# A minibinder against a polymerase beta nucleotidyltransferase domain

The binder covers a surface where a largely hydrophobic helix face lies beside a beta strand, bordered by loops and several acidic side chains. This surface belongs to the target, a polymerase beta nucleotidyltransferase domain-containing protein, and the 67-residue minibinder meets it mainly with its second and third helices.

Target sequence: MCFPRTSWPCGRRCRSSECTEMRRGELYRLARQVAEVLKDDYHVKRVFLIGSVAKGRIHDGSDIDIVVEGLAPELYIRALAQIYDILPPGVELNLIPFEDAFESLREKTLREGIVLYGGTPGRN

Starting binder: SMTDAMARRLVDLIRYNDGVSMRELVKAIYDFIKFAERNASPGDVARYRRELRAAFKLKIKERALNN

In silico complex, binder last:
């Protein structure tokens, strides 16, 4: 799983934890790029990162889980298509509108989410 | 109509297929909408957008509830 090429410093024999940290770093950077797209092109209010990438407990099948507040519903599919155009092959992302999320997920997002853009987490 | 049948198949793909990646689903949905814009009425296209968006959002909610 460790990516051995030059843009990823995991080019030597690495332990599982080092490869995990580099993989998380890659997914985190992609999540920040996605947040910029949502900010710049879709004028959303807040963007949160949640799930395994936010918690640092990632594995080979980890998705990027983004909760977005203020994305116009009619633009949801368009935003997703644009996001997937910038993601490398093999990277998957779940885009979850805050307004549509179940209450438990909203609470988890506010409590544990990393704010990539907009407000302050932990507030109802 | 042909676009109605395509939309129904795509909704089924979204809801019931575990072997298609989210990337492939998103591309299929987007490509279908572009096709429908050329081949169906504006009212039908608006309906397809709503239906496909609803199906996809439900799938995402189900994934978020798993584990």
């Amino acid at each position: 799983m460790c990516f051995p090429r030059t843009s990823w410093p995991c080019g030597r024999r690495c332990r599982s934890s080092e490869c995990t940290e580099m993989r998380r770093g890659e997914l985190y950077r992609l999540a920040r790029q996605v947040a910029e797209v949502l900010k710049d092109d879709y004028h959303v209010k807040r963007v949160f990162l949640i799930g395994s990438v936010a918690k640092g407990r990632i594995h080979d099948g980890s998705d990027i889980d983004i909760v977005v507040e203020g994305l116009a519903p009619e633009l949801y599919i368009r935003a997703l298509a644009q996001i997937y155009d910038i993601l490398p092959p093999g990277v998957e992302l779940n885009l979850i509108p805050f307004e549509d999320a179940f209450e438990s997920l909203r609470e988890k997002t506010l409590r544990e989410g990393i704010v990539l853009y907009g407000g302050t987490p932990g507030r109802n | 109509s042909m676009t109605d049948a395509m939309a129904r198949r795509l909704v089924d793909l979204i809801r019931y297929n575990d072997g298609v990646s989210m990337r492939e689903l998103v591309k299929a949905i987007y490509d279908f909408i572009k096709f429908a814009e050329r081949n169906a009425s504006p009212g039908d296209v608006a309906r397809y957008r709503r239906e496909l968006r609803a199906a996809f959002k439900l799938k995402i909610k189900e994934r978020a509830l798993n584990n």

All structures and outcomes here come from computer modelling of the interface, so each verdict on binding is a prediction rather than a measurement. Each step makes one edit to the binder and is compared with the baseline, the best design up to that point.

## The target's helix, strand and nearby loop

Does Arg53→Phe disrupt the binder's association with the target? No, predicted association is essentially unaffected, and the baseline stays. In helix 3, the arginine rests against target Pro73 and Tyr76 and hydrogen-bonds to the Pro73 backbone. Phenylalanine gives up that bond and lies against target Glu74, Tyr76 and Ile77, while binder Tyr30 gains contact with target Arg78. The new packing may offset the lost bond.

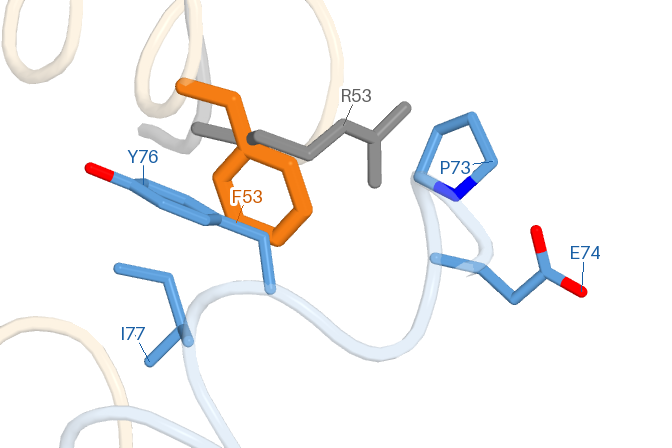
Arg53→Phe beside target Pro73, Glu74, Tyr76 and Ile77, with the old side chain gray, the new one orange and target residues blue. Dashes in these pictures mark polar contacts in a single prediction; some don't hold up in repeat predictions, and the text doesn't count them.

Is the Met22→Tyr variant predicted to bind more strongly? No, it appears comparable, so methionine stays. At this helix 2 position, either residue touches target Glu92 and hydrogen-bonds to it through the binder's backbone, which needs no particular side chain. Binder Arg63 loses its hydrogen bond to target Asn94 at no evident cost.

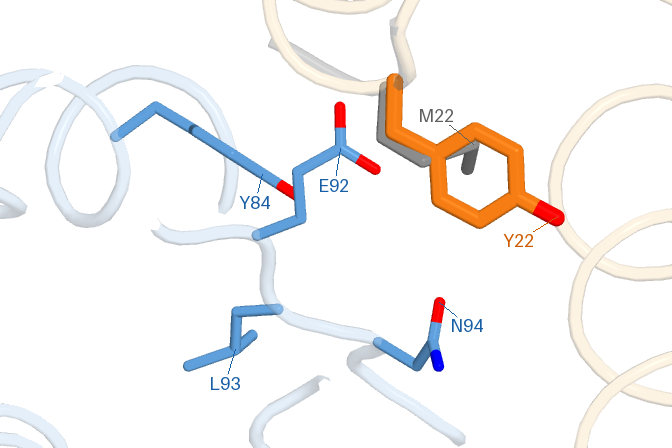
Met22→Tyr with target Tyr84, Glu92, Leu93 and Asn94.

Is it fair to say that Ile60→Tyr makes a better binder? No, the prediction is about equal, and the edit is set aside. From helix 3, isoleucine touches Asn94 and Ile96 on the target's strand, whereas tyrosine keeps only Asn94. Binder Met22 gains contact with target Tyr84. Binder Lys57 leaves target Tyr76 and trades its salt bridge with target Asp100 for simple packing.

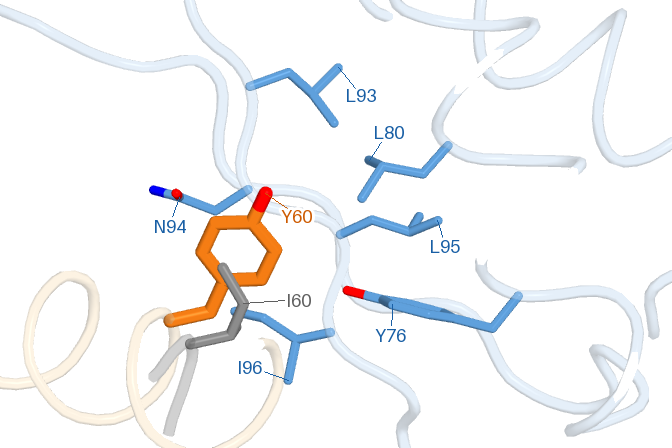
Ile60→Tyr among target Tyr76, Leu80 and Leu93 through Ile96.

Does Leu65→Ala make the binder stick better? No, predicted binding stays roughly where it was, and leucine is retained. Near the end of helix 3, leucine leans on target Phe102, while the shorter alanine finds no lasting partner. Binder Tyr30 picks up target Arg78. The leucine contact seems dispensable in this design.

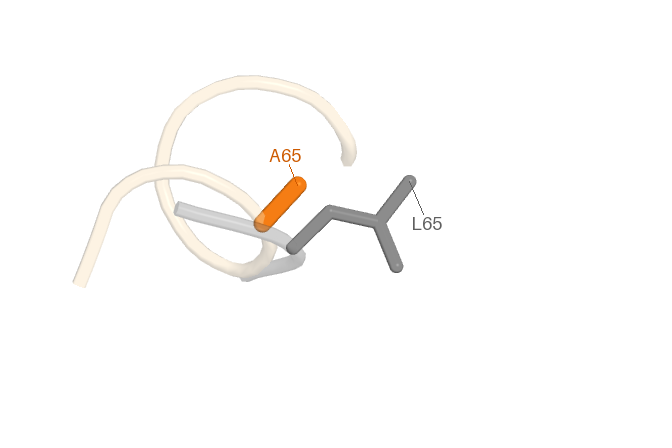
Leu65→Ala, with the old binder laid onto the new pose and no target residue near enough to draw.

## The loop after the target's helix

Does Arg23→Phe disrupt association with the target? Yes, predicted association is severely disrupted, and arginine stays. From helix 2, it lies against target Tyr84 and hydrogen-bonds to the backbone of Tyr84, Leu87 and Pro88. A phenyl ring cannot donate such bonds, which probably explains the loss, though the variant cannot be placed reliably enough to read its contacts.

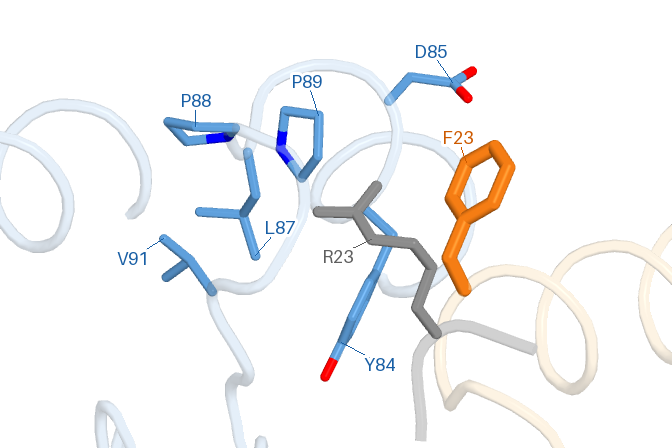
Arg23→Phe near target Tyr84, Asp85, Leu87, Pro88, Pro89 and Val91.

Is the Arg23→Gln variant expected to bind more strongly? No, it appears to bind far more weakly and is dropped. Again the model settles on no trustworthy arrangement. Glutamine can donate hydrogen bonds, but it is shorter than arginine and uncharged, which suggests that polarity alone is not enough to hold the backbone carbonyls of this target loop.

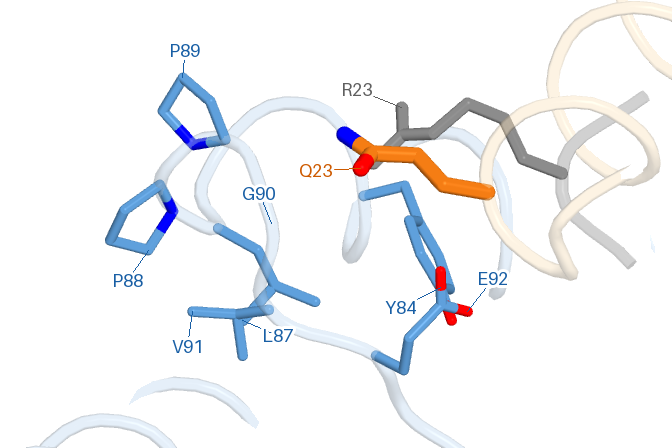
Arg23→Gln with target Tyr84 and Leu87 through Glu92.

## Along the target's strand

Would you agree that Ile60→Ser makes a better binder? Yes, it is predicted to bind far better and becomes the baseline. Where isoleucine presses on target Asn94 and Ile96, serine only grazes Tyr76, Asn94, Leu95 and Ile96. The gains appear farther along the binder, where Lys61 now reaches target Ile96 and Leu105, and binder Asn67 hydrogen-bonds to target Ser52. A small side chain plausibly lets helix 3 settle against the strand in a way that neither isoleucine nor tyrosine allows.

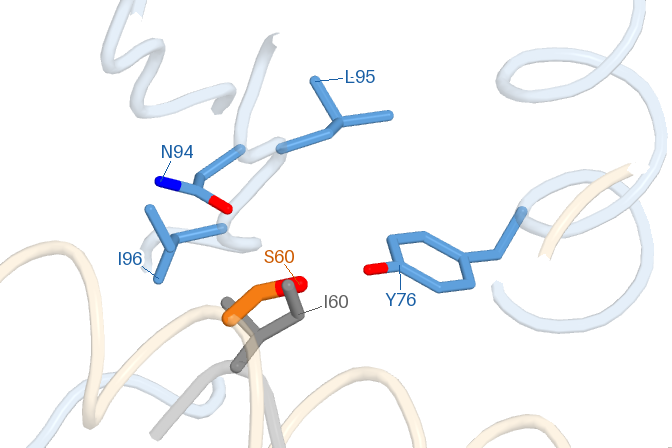
Ile60→Ser facing target Tyr76, Asn94, Leu95 and Ile96.

Does Ala64→Gly help the binder stick to the target? No, it makes predicted binding far worse, so alanine remains. Its methyl group touches target Ile96, while glycine holds no stable contact. Binder Lys61 also loses target Ile96 and Leu105, and binder Met22 no longer rests against target Glu92. Both the missing methyl and glycine's tendency to loosen a helix may contribute.

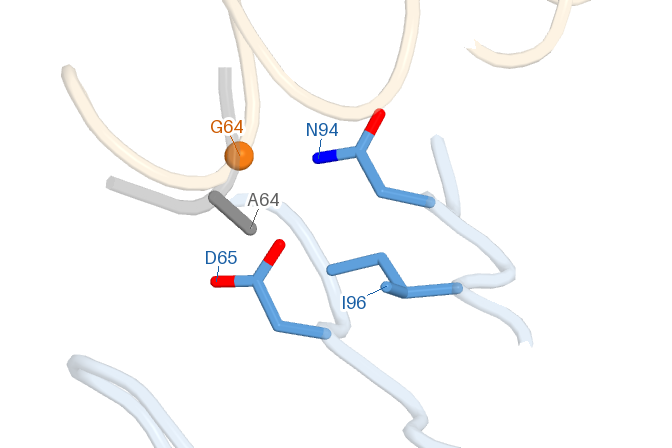
Ala64→Gly beside target Asp65, Asn94 and Ile96.

Does Ser21→Tyr disrupt the association? Yes, modelled association suffers greatly, and the baseline stands. Serine, in the binder loop before helix 2, just brushes target Glu92. Tyrosine makes fuller contact there, but binder Lys61 loses target Phe102 and Leu105, and binder Asn67 loses its bond to target Ser52. The bulky ring may shift the whole binder, so that one local gain costs several distant contacts.

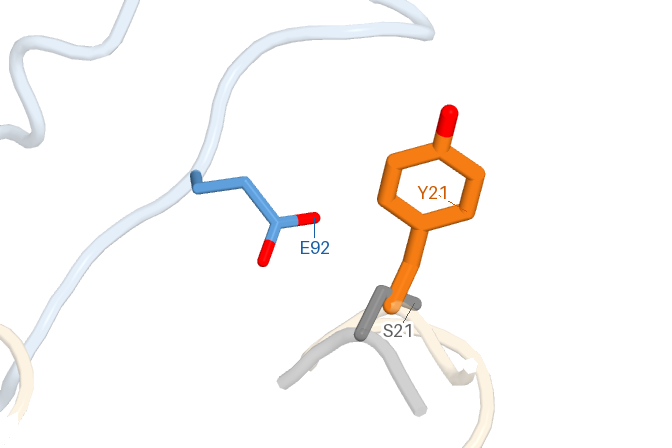
Ser21→Tyr next to target Glu92.

## The loops flanking the strand

Is the Arg23→Tyr variant predicted to bind more strongly? No, it appears to bind far more weakly, and arginine is kept. In this baseline, arginine bonds to the backbone of target Tyr84, Leu87, Pro88 and Val91, and its own backbone bonds to target Glu92. Tyrosine preserves only the packing against Tyr84. Taken with phenylalanine and glutamine, this points to arginine's fan of hydrogen bonds as the feature that matters.

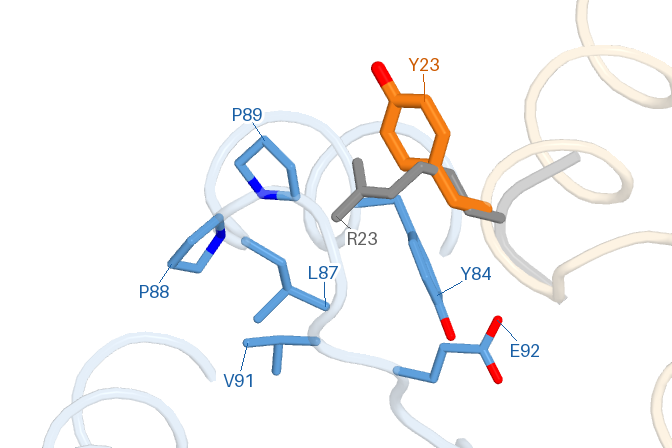
Arg23→Tyr with target Tyr84, Leu87, Pro88, Pro89, Val91 and Glu92.

Can the Lys61→Gln variant be called a better binder than the baseline? Yes, it is computed to bind better, and the edit is carried forward with Ser60. Lysine, in helix 3, touches target Ile96, Phe102 and Leu105 and bonds to the Asp100 backbone. Glutamine keeps all of these, adding contact with target Ala101 and a bond to the Phe102 backbone, although binder Ala64 loses target Ile96. An amide both donates and accepts hydrogen bonds, which likely suits this exposed backbone better than lysine's donor-only tip.

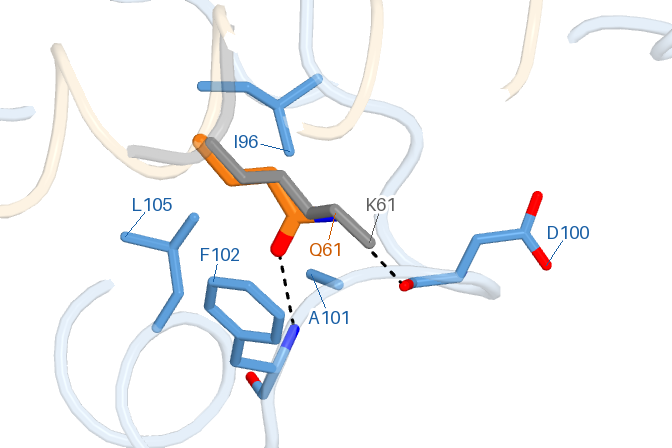
Lys61→Gln among target Ile96, Asp100, Ala101, Phe102 and Leu105.

## The acidic patch at the strand

In your view, does Met22→Gln make the binder stick better? No, expected binding hardly moves, and methionine stays. Glutamine reproduces both the backbone hydrogen bond and the packing with target Glu92, so a hydrophobic side chain does not seem necessary here.

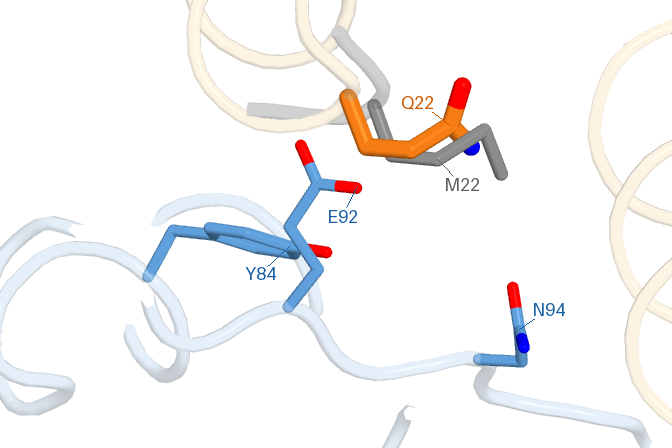
Met22→Gln near target Tyr84, Glu92 and Asn94.

Does Arg63→Lys disrupt the binder's hold on the target? No, computed association is about the same, and the baseline is unchanged. This helix 3 arginine forms salt bridges with target Asp63 and Glu92 and hydrogen-bonds to Asn94. Lysine keeps the bridge to target Asp63 and simply touches Asn94. Packing is also lost between binder Lys57 and target Asp100, and between binder Ser60 and target Asn94. One salt bridge may be sufficient at this position.

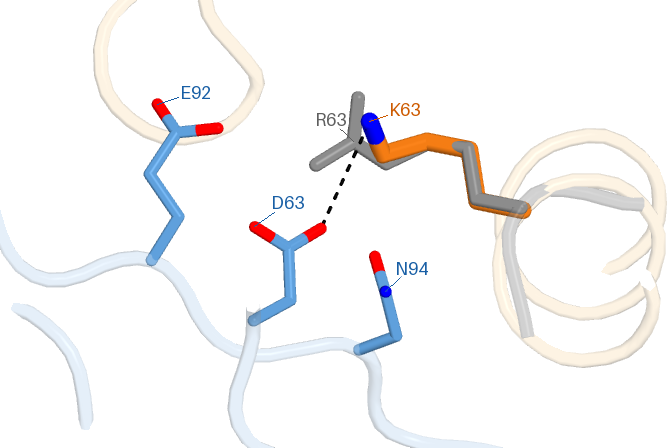
Arg63→Lys with target Asp63, Glu92 and Asn94.

## Around the start of the target's helix

Is the Lys57→Val variant predicted to bind more strongly? Yes, it appears to, and Val57 joins Ser60 and Gln61 in the baseline. Lysine, in helix 3, touches target Pro97 and forms a salt bridge with Asp100, whereas valine sits against target Tyr76 and Pro97. Binder Arg53 takes over the bridge to Asp100, releasing its bond to the backbone of target Pro73. The benefit may come from giving two target rings a compact hydrophobic partner while a neighbour preserves the charge pair.

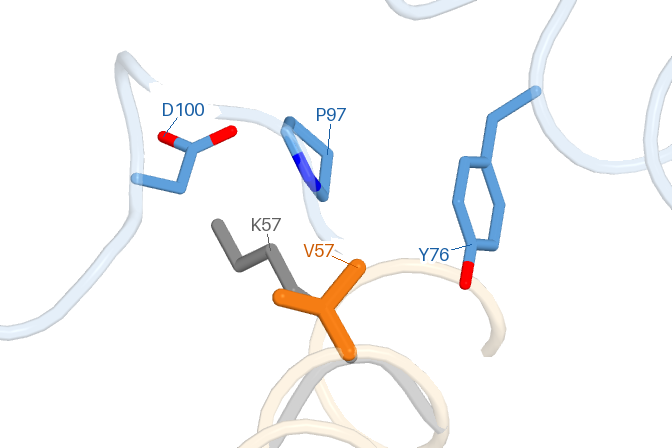
Lys57→Val beside target Tyr76, Pro97 and Asp100.

Would you agree that Arg49→Met improves on the baseline? No, predicted binding is about equal, and arginine remains. Both side chains reach from helix 3 to target Ile77. The contact probably uses the hydrocarbon part of arginine, which methionine can mimic.

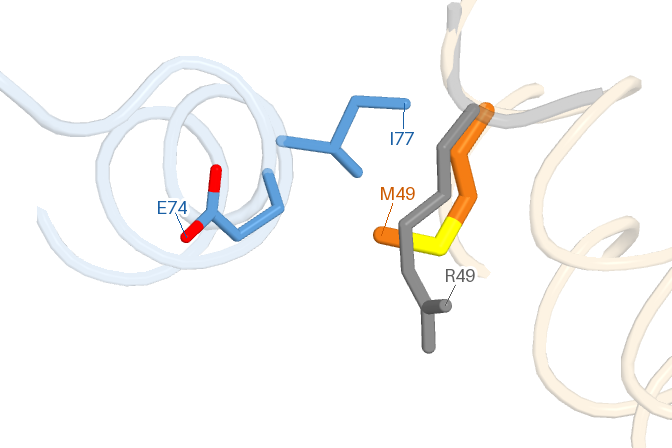
Arg49→Met with target Glu74 and Ile77.

## The strand's polar side chains

With Val57 now in place, does Arg63→Lys make the binder stick better? No, modelled binding again stays roughly level, and arginine is kept. Lysine holds the salt bridge to target Asp63 and the packing against Asn94, but lacks arginine's bridge to Glu92 and hydrogen bond to Asn94. In both backgrounds, those extra polar contacts seem to add little.

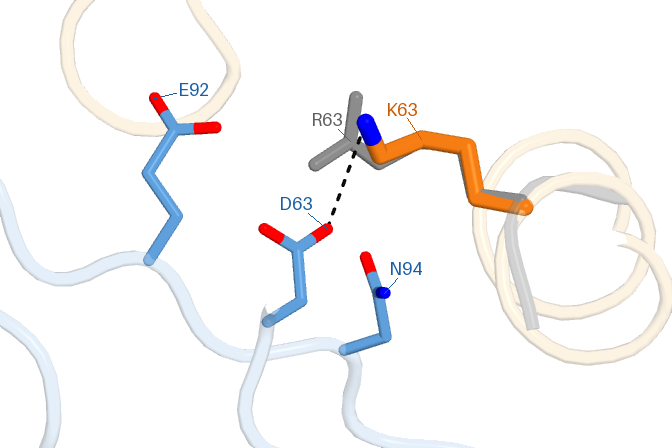
Arg63→Lys facing target Asp63, Glu92 and Asn94.

Does Met22→Asn disrupt association with the target? No, it is predicted to be largely unaffected, and methionine stays. Asparagine keeps the backbone bond to target Glu92, packs against Tyr84 instead of Glu92, and adds hydrogen bonds to target Asn94 and the Leu93 backbone. Meanwhile, binder Arg23 loses its bond to target Val91, and binder Arg63 its bond to target Asn94. The gains and losses may simply cancel.

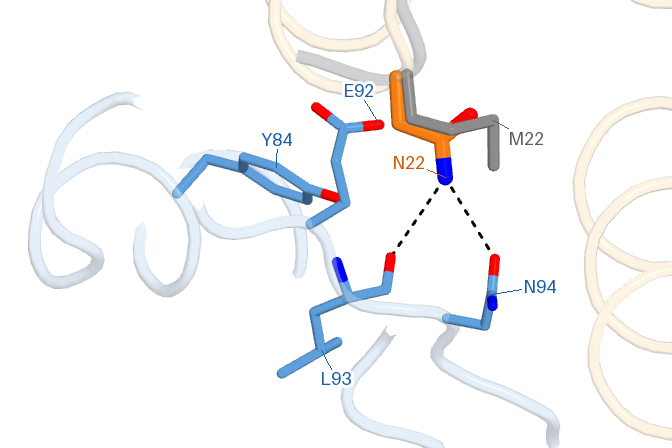
Met22→Asn among target Tyr84, Glu92, Leu93 and Asn94.

## The whole interface

The best design overall carries Lys57→Val + Ile60→Ser + Lys61→Gln, all in helix 3. It is predicted to bind far better than the starting binder, and its interface is modelled with confidence.

Final binder: SMTDAMARRLVDLIRYNDGVSMRELVKAIYDFIKFAERNASPGDVARYRRELRAAFVLKSQERALNN

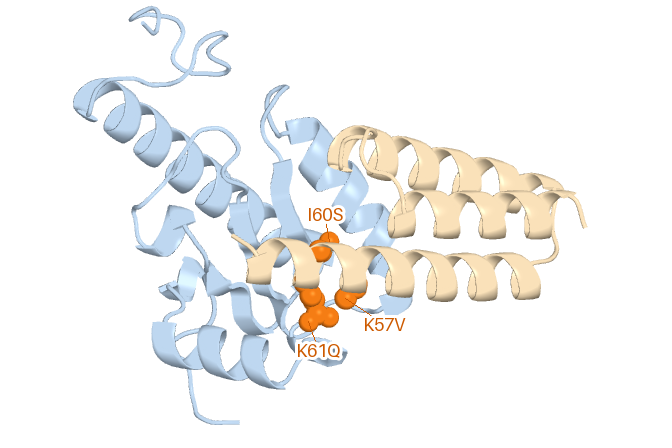
The final complex, with the target pale blue, the binder pale orange and the side chains that differ from the start as orange spheres.

What does this target want from a binder? On helix 2, the predictions favor arginine at position 23, bonding to the backbone where the target's helix turns into a loop. Binder Val26, Ile29, Tyr30 and Phe56 cover the hydrophobic face of that target helix, though no step tests them. On helix 3, the predictions favor a compact hydrophobic residue at 57, a small one such as serine at 60, glutamine at 61 to pair with the backbone of target Asp100 and Phe102, and alanine over glycine at 64.

Binder positions 22, 49, 53, 63 and 65 tolerate the replacements tried, although only positively charged residues are sampled at 63. The predictions argue against replacing Arg23, placing glycine at 64, or putting a bulky ring at 21, and they favor leaving room at 60 over filling it with isoleucine or tyrosine.